User: The target is an alphaproteobacterial protein containing a uracil-DNA glycosylase-like domain: MVWLDDPALIAERSAALGEPHIAPLEIWREGLVGAGHPVPHFDPFDAGIAARLLLLLETPGPGPERTRFVSRDNPSGTARNLRRYLEAADIDRNDIVQWNCVPWIVHSPGARNRALRRAEIAEGIATLHGLLAKLPGVRVCILAGRVAAGAEALIKEARPDVSIITMPHPSPANVCTSPDVGQRIASALAAAKNVLIE

The starting binder is a nanobody: QVQLQESGGGLVQPGGSLRLSCAASGFTFSSDLMNWVRQAPEKGLEWVSAISTNGGVTWYKDSVKGRFTVSRDNAKNTLYLQMNSLKPEDAAQYYCAKLRRSKDGHRHYRGQGTQVTVSS

Co-folded model of the target and the binder:
């Protein structure tokens, strides 16, 4: 198993940010960075603009250092769980793009997580309109957790053609609260897979 | 046995126009997002433009936006790039590209390319 705490893997991902499938999303992301937001990169090993599935989480984690990529390969409990669930659902990484409803890091480096403010959530969700316009192939959107579920109305308005599936957030803190949480995540991902194969 | 064959390059003066074509075979063209990329001498590969499977969405690098237009004809399995107001910095070998589904890091097929030269 390989994780994005290995400098060689980080360098390989960074060198791939100019690839055709990811470059248009990175240009969009640079607009948010130019507005002063610390926004991690899209994962160039995922589908980029060719994505058929959009997976939305809440916000990038704080981590011991600033998160560089929005990736199932991050050395975090949430990413470890998510990688396991996506692999079990047989979701091809060439079909998926992973992102956050609040795309920027809201915590100071090394700071503990805090609840997002209503204004932060509203600002983040509003950016999704621009992202959705750059993902014309998306057929299904998964909203992971309560904050991401708040994006449903915007997605329905912008993309009435997209199926929306909600699921529990895959963080270890959430998954450990009940065995049903993991079962609900697996069921949601299976439903999303069915949309892709129909 | 994906084949992509670019054509339409040539020598043009600054401010001139060229139309590139890419003939595609060996795959279902209408099911794939297509790209134009370019490479100038001693420079890396640079993404230029992309177009969705049905042509409804287009993407452009900022430096070509407003001057270049990507299009496709799915009935003819052909991708196009109309290049207007050409500048010396646009001189490059141009390639069309499509996604290759592989986990070993080769992400795109491309053809042999067509040369665009912009000379004063």
């Amino acid at each position: 198993m390989v994780w994005l705490d290995d400098p060689a893997l980080i360098a390989e991902r960074s060198a791939a940010l100019g690839e055709p499938h990811i470059a248009p999303l990175e240009i969009w992301r640079e607009g948010l960075v130019g507005a002063g937001h610390p926004v991690p990169h899209f994962d160039p090993f995922d589908a980029g603009i060719a994505a058929r599935l959009l997976l939305l989480l809440e916000t990038p984690g704080p981590g011991p250092e600033r998160t560089r990529f929005v990736s199932r390969d991050n050395p975090s409990g949430t990413a470890r769980n998510l990688r396991r669930y996506l692999e079990a659902a047989d979701i091809d990484r060439n079909d998926i793009v992973q992102w956050n409803c609040v795309p920027w890091i809201v915590h100071s480096p090394g700071a503990r997580n805090r609840a997002l403010r209503r204004a932060e959530i509203a600002e983040g969700i509003a950016t999704l309109h621009g992202l959705l316009a750059k993902l014309p192939g998306v057929r299904v959107c998964i909203l992971a957790g309560r904050v991401a579920a708040g994006a449903e109305a915007l997605i329905k308005e912008a993309r009435p053609d997209v199926s929306i599936i909600t699921m529990p957030h895959p963080s270890p803190a959430n998954v450990c609260t009940s065995p049903d949480v993991g079962q609900r995540i697996a069921s949601a991902l299976a439903a999303a897979k069915n949309v892709l194969i129909e | 046995q994906v084949q992509l064959q670019e054509s339409g390059g040539g020598l043009v003066q600054p401010g001139g126009s060229l139309r590139l074509s890419c003939a595609a075979s060996g795959f279902t063209f209408s099911s794939d997002l297509m790209n134009w990329v370019r490479q100038a001498p001693e420079k890396g590969l640079e993404w230029v433009s992309a177009i969705s499977t049905n042509g409804g969405v287009t993407w452009y690098k900022d430096s070509v936006k407003g001057r270049f237009t990507v299009s496709r004809d799915n009935a003819k399995n052909t991708l196009y790039l109309q290049m207007n107001s050409l500048k010396p910095e646009d001189a490059a070998q141009y390639y069309c590209a499509k996604l290759r589904r592989s986990k070993d890091g080769h992400r795109h097929y491309r053809g042999q390319g067509t040369q665009v030269t912009v000379s004063s």

Where do they meet?

Expert: The site spans target loops and helices. Numbering each chain sequentially, without an antibody scheme, binder Trp47 lies against target Pro20, Ala23, Pro24 and Ile27, and binder Trp59 against target Pro24, Ile49, Lys134 and Pro136. The binder's CDR3 loop reaches target Pro20, His21, Pro44, Phe45, Asp92 and Asp95. Every structure and binding outcome here comes from computation rather than measurement.

User: Does mutating binder valine 57 to isoleucine favour or disfavour binding?

Expert: It is predicted to disfavour binding strongly. Val57, in CDR2, rests against target Pro136, whereas the isoleucine variant cannot be placed reliably on the target. Both side chains are hydrophobic and branched, so there may simply be no room for the extra carbon. Valine stays.

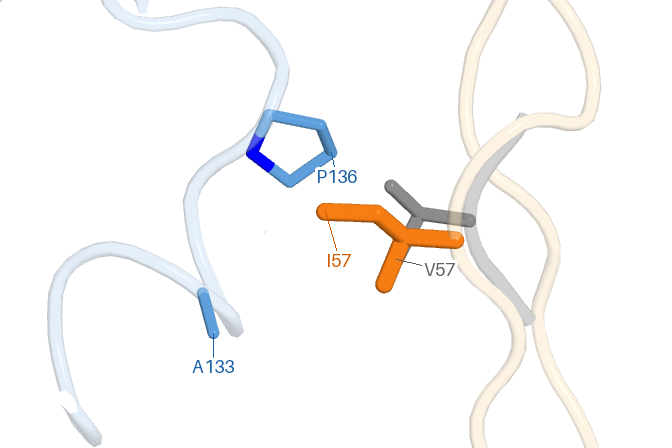
Valine 57 to isoleucine near target Ala133 and Pro136, with the old side chain gray, the new one orange and target residues blue. Here and below, any dashes link polar atoms that lie close in one sampled model; a bond that most other predictions lack is treated as absent in the text.

User: Consider binder histidine 108 to tyrosine. Does it raise, lower or preserve binding?

Expert: It raises predicted binding. His108, in CDR3, sits against target Pro20 and His21. Tyrosine keeps the proline contact and hydrogen-bonds to the side chain and backbone of His21. Binder His106 also gains contact with target His21 and hydrogen bonds to target Asn94 and the Asp46 backbone, so a better-anchored loop probably contributes. This variant becomes the parent sequence, on which further mutations are made.

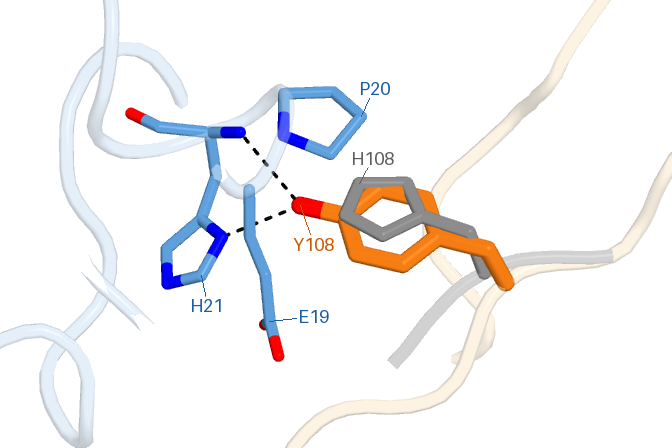
Histidine 108 to tyrosine, beside target Glu19, Pro20 and His21.

User: How is binding affected by changing binder leucine 99 to methionine?

Expert: Positively, in the prediction. Leu99, in CDR3, only grazes target Ala50, while methionine settles against target His21. Its flexible, unbranched chain may reach the ring more easily. Binder Arg101 loses a hydrogen bond to the target Asn94 backbone, but the trade appears worthwhile, and Met99 joins the parent sequence.

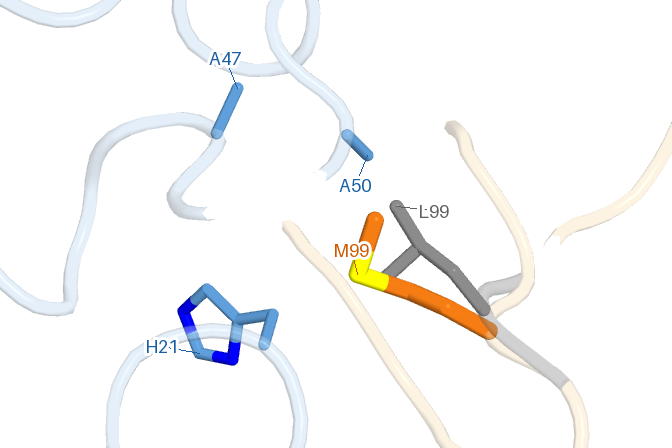
Leucine 99 to methionine, with target His21, Ala47 and Ala50.

User: If the binder carried tryptophan 59 to valine, would binding get stronger?

Expert: No, it is expected to weaken greatly. Trp59, in CDR2, spans target Pro24, Ile49, Lys134 and Pro136. With valine, no dependable bound arrangement emerges, probably because a small side chain cannot cover the surface that the broad indole ring does. Tryptophan is retained.

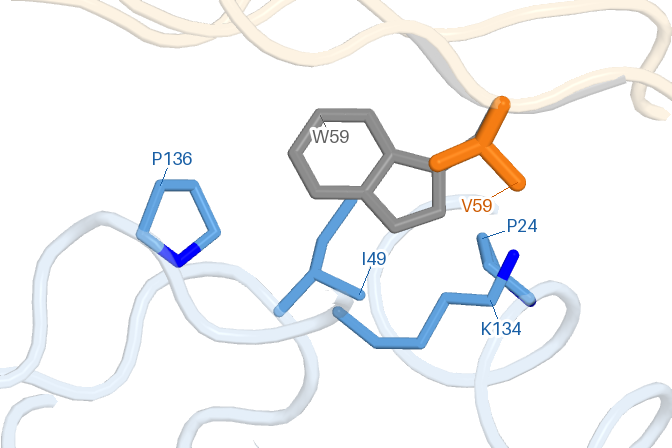
Tryptophan 59 to valine, laid onto the parent's pose beside target Pro24, Ile49, Lys134 and Pro136.

User: Is binder alanine 50 to valine likely to strengthen binding?

Expert: No, predicted binding falls sharply. The binder's Ala50, in CDR2, just brushes target Ile49, and the variant's position on the target is uncertain. Light contact need not mean spare room: valine's branches may crowd the interface. Alanine stays.

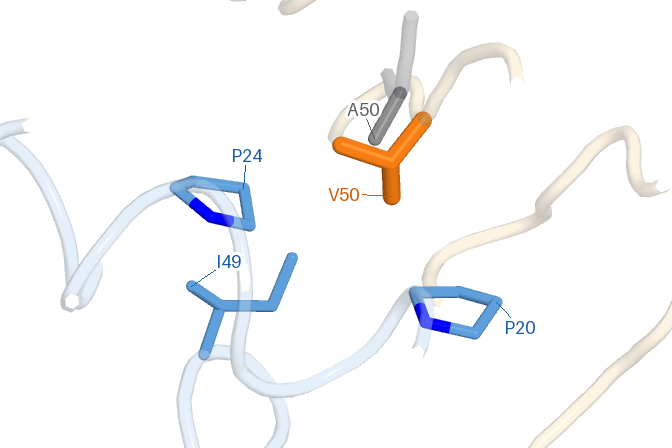
Alanine 50 to valine, near target Pro20, Pro24 and Ile49.

User: Comment on whether binder lysine 103 to tyrosine favours or disfavours binding.

Expert: It disfavours binding in the model. Lys103, in CDR3, has no persistent target contact, while tyrosine leans on target Arg93. Binder Met99 gains contact with target Ala47 and Asn94, and a backbone hydrogen bond to Asn94 passes from binder Ser102 to Arg100. However, binder Arg101 loses its packing against Asn94, and binder His106 its hydrogen bond to target His21. The rearrangement may cost more than it adds, and lysine remains.

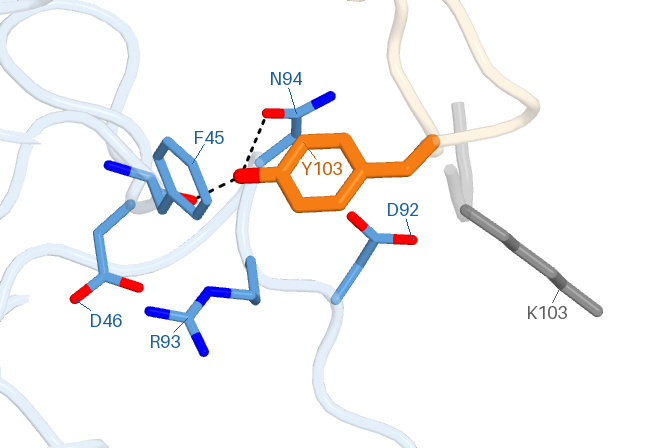
Lysine 103 to tyrosine, with target Phe45, Asp46, Asp92, Arg93 and Asn94.

User: Consider binder arginine 107 to serine. Does binding rise, fall or hold?

Expert: It is predicted to rise. Although Arg107 touches target Pro44 and Phe45 in the starting design, it has no lasting contact in the current parent sequence, and neither does serine. The contacts therefore do not explain the gain. Ser107 is carried forward.

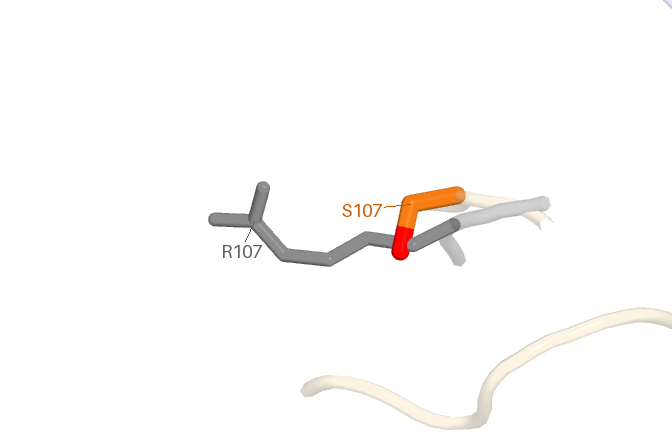
Arginine 107 to serine, with no target residue close enough to draw.

User: How does binding respond to binder arginine 101 to threonine?

Expert: Negatively, by prediction. Arg101 forms a salt bridge with target Asp95, lies against target Asn94 and hydrogen-bonds to its backbone. Threonine hardly reaches Asn94, and binder His106 also stops packing there. Removing the positive charge near target Arg52 apparently does not compensate, so arginine stays.

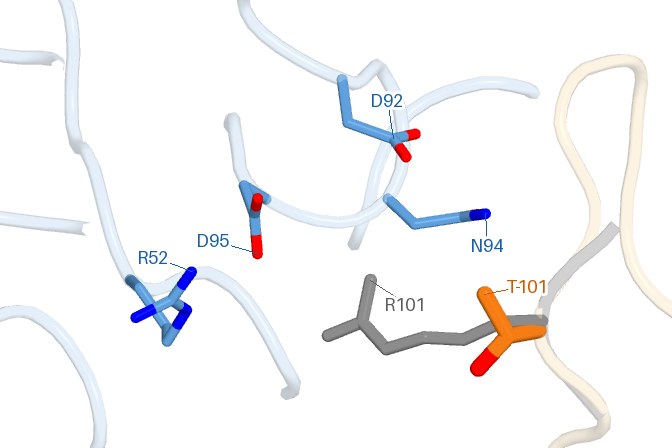
Arginine 101 to threonine, among target Arg52, Asp92, Asn94 and Asp95.

User: If the binder carried serine 52 to valine, would it bind more tightly?

Expert: No, modelled binding is far weaker. Ser52, in CDR2, lightly touches target Pro136, and the valine variant has no trustworthy placement. Added bulk or the lost hydroxyl could be responsible, but the contacts cannot distinguish them. Serine is kept.

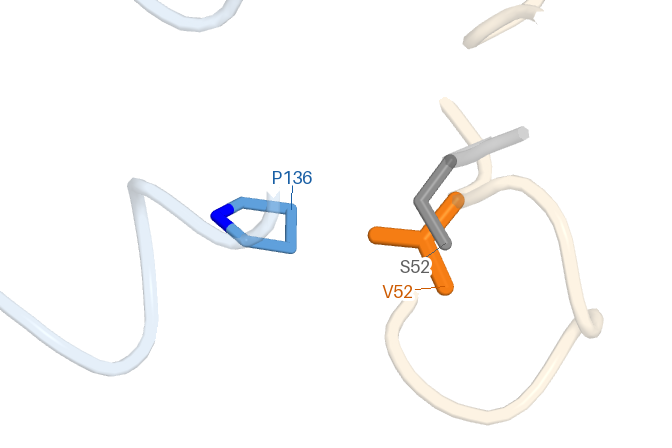
Serine 52 to valine, beside target Pro136.

User: Is binder tyrosine 108 to methionine likely to strengthen binding?

Expert: No, it is predicted to weaken it. Methionine still meets target Pro20, which binder Met99 now touches too, but the hydrogen bonds to target His21 disappear. Nonpolar contact seems a poor substitute for them, and the parent sequence keeps tyrosine.

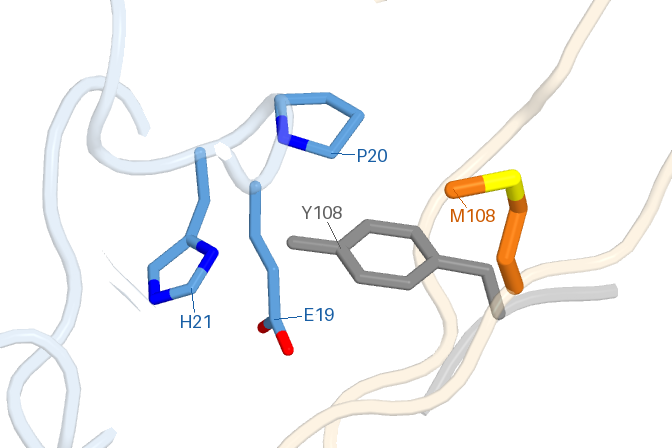
Tyrosine 108 to methionine, near target Glu19, Pro20 and His21.

User: Does binder histidine 106 to valine favour or disfavour binding?

Expert: It does neither, as computed binding is about the same. His106 nestles against target His21, Phe45, Asp46 and Asn94, hydrogen-bonding to Asn94 and the Asp46 backbone. Valine retains only the His21 contact, so the contacts alone do not explain the tie. Perhaps those hydrogen bonds only just repay the cost of displacing water. Histidine stays.

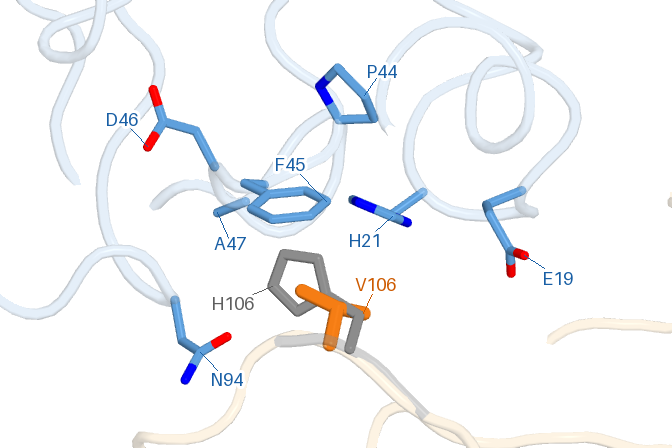
Histidine 106 to valine, with target His21, Phe45, Asp46 and Asn94.

User: Consider binder tyrosine 108 to tryptophan. Does it raise, lower or preserve binding?

Expert: It lowers predicted binding. Tryptophan lies against target Pro20 and His21 but lacks tyrosine's hydrogen bonds to His21. Together with histidine and methionine at this position, it suggests that a well-placed hydroxyl matters more than ring size. Tyrosine remains.

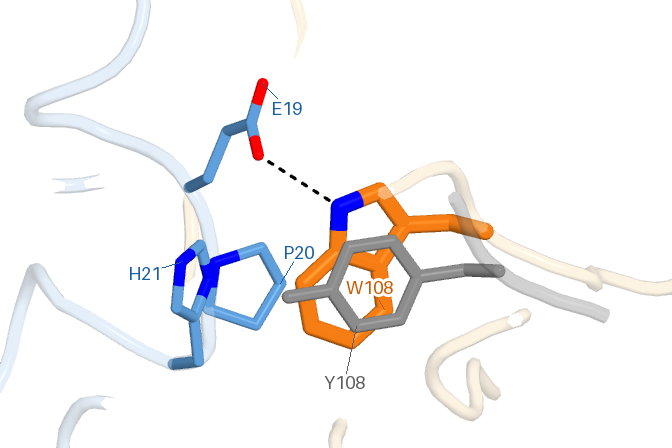
Tyrosine 108 to tryptophan, beside target Glu19, Pro20 and His21.

User: How is binding affected by binder histidine 106 to tyrosine?

Expert: Negatively, in the model. Tyrosine keeps histidine's contacts and adds packing and a backbone hydrogen bond at target Ala47, while binder Arg101 loses its packing against target Asn94. The larger ring may displace its neighbours. Since valine is tolerated here, a richer set of contacts is evidently a poor guide at this position. The parent sequence is unchanged.

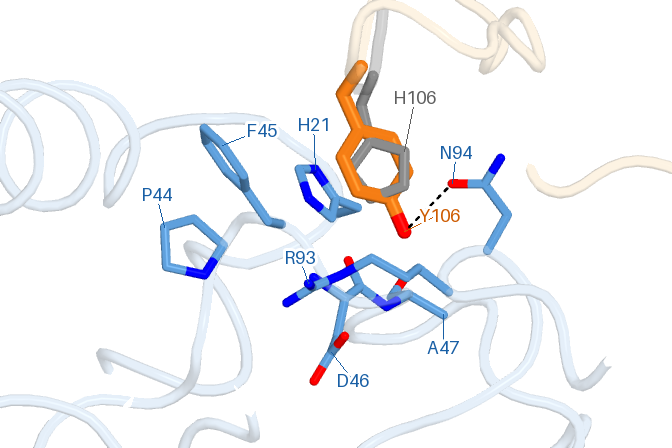
Histidine 106 to tyrosine, among target His21, Phe45, Asp46, Ala47 and Asn94.

User: If the binder carried methionine 99 to tyrosine, would binding get stronger?

Expert: No, it is expected to weaken instead. Tyrosine exchanges methionine's contact with target His21 for a hydrogen bond to target Asn94. Leucine also lacks the His21 contact, which supports the idea that reaching that ring is what helps. Methionine stays.

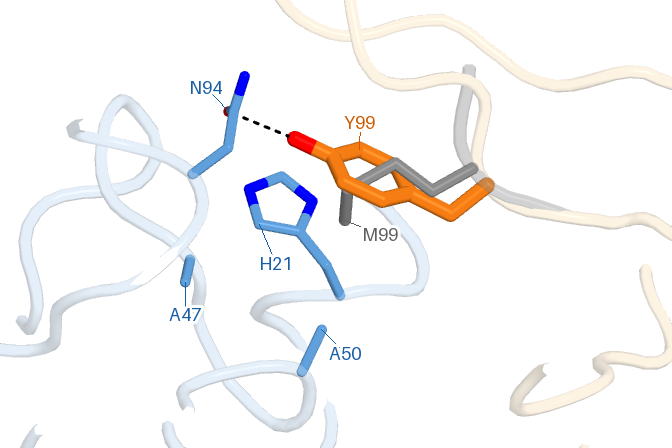
Methionine 99 to tyrosine, with target His21, Ala47, Ala50 and Asn94.

User: Is binder tryptophan 59 to asparagine likely to strengthen binding?

Expert: No, the prediction is much weaker binding, with no well-defined complex. Asparagine is small and polar, and probably cannot replace a ring that bridges target Pro24, Ile49, Lys134 and Pro136. Tryptophan is kept.

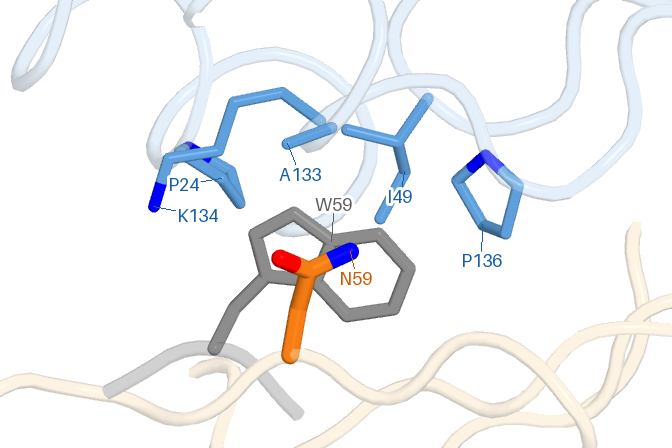
Tryptophan 59 to asparagine, near target Pro24, Ile49, Lys134 and Pro136.

User: Comment on whether binder leucine 33 to valine favours or disfavours binding.

Expert: It is predicted to disfavour binding. Both residues at this CDR1 position touch target Ile49, but with valine, binder Arg101 no longer rests against target Asn94. The shorter side chain may fit less snugly and shift the neighbouring loop. Leucine stays.

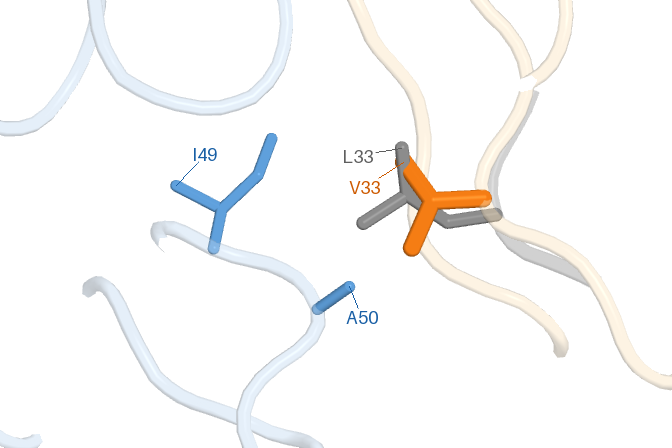
Leucine 33 to valine, beside target Ile49 and Ala50.

User: Consider binder arginine 101 to glutamine. Does binding rise, fall or hold?

Expert: Computed binding falls. Glutamine only skims target Asn94, losing the hydrogen bond to its backbone and the salt bridge to target Asp95. As with threonine, a neutral polar side chain seems unable to replace arginine's reach and charge. Arginine remains.

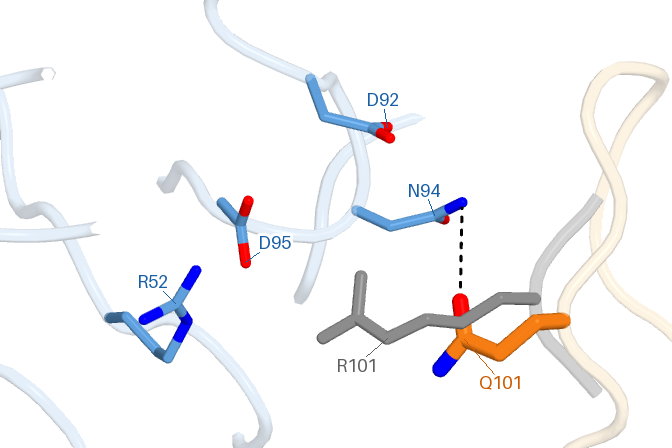
Arginine 101 to glutamine, with target Arg52, Asp92, Asn94 and Asp95.

User: How is binding affected by binder tryptophan 59 to glutamine?

Expert: Very negatively, according to the prediction. Tryptophan's fit across target Pro24, Ile49, Lys134 and Pro136 gives way to a complex too uncertain to interpret. Glutamine, asparagine and valine all lack a broad aromatic face, the likely common cause. Tryptophan stays.

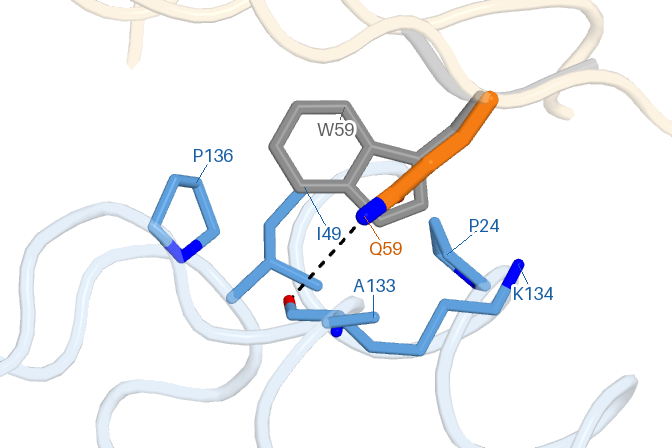
Tryptophan 59 to glutamine, among target Pro24, Ile49, Lys134 and Pro136.

User: Which variant ranks best overall?

Expert: The one combining histidine 108 to tyrosine, leucine 99 to methionine and arginine 107 to serine, all in the binder's CDR3. It is predicted to bind far better than the starting design, with a confidently modelled interface.

Its sequence is: QVQLQESGGGLVQPGGSLRLSCAASGFTFSSDLMNWVRQAPEKGLEWVSAISTNGGVTWYKDSVKGRFTVSRDNAKNTLYLQMNSLKPEDAAQYYCAKMRRSKDGHSYYRGQGTQVTVSS

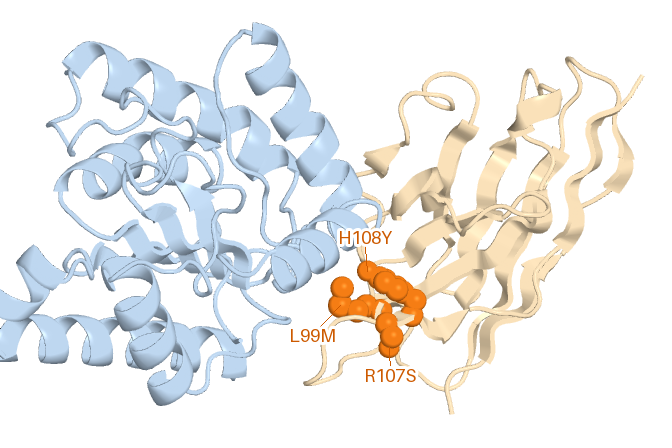
The whole final complex, with the target pale blue, the binder pale orange and the side chains that differ from the start as orange spheres.

User: What does this target want from a binder?

Expert: The predictions favour close hydrophobic packing bordered by specific polar contacts. Binder position 59 appears to need tryptophan's broad ring over target Pro24, Ile49, Lys134 and Pro136, supported by binder Leu33 on target Ile49 and binder Val57 on target Pro136. Binder Asn35 and Trp47 also cover target Pro20, though no variant tests them.

In CDR3, they favour tyrosine at 108 to hydrogen-bond with target His21, flexible methionine at 99 to lie against that same residue, and long, positively charged arginine at 101 to reach target Asn94 and Asp95. Serine is preferred to arginine at binder position 107 for no evident contact reason, and 106 accepts histidine or valine.

The largest predicted losses come from replacing binder Trp59 with a smaller residue or enlarging binder Ala50, Ser52 or Val57. The predictions also argue against shortening Leu33, neutralising Arg101, removing the Tyr108 hydrogen bonds, or placing tyrosine at binder positions 99, 103 or 106, even where it makes new contacts.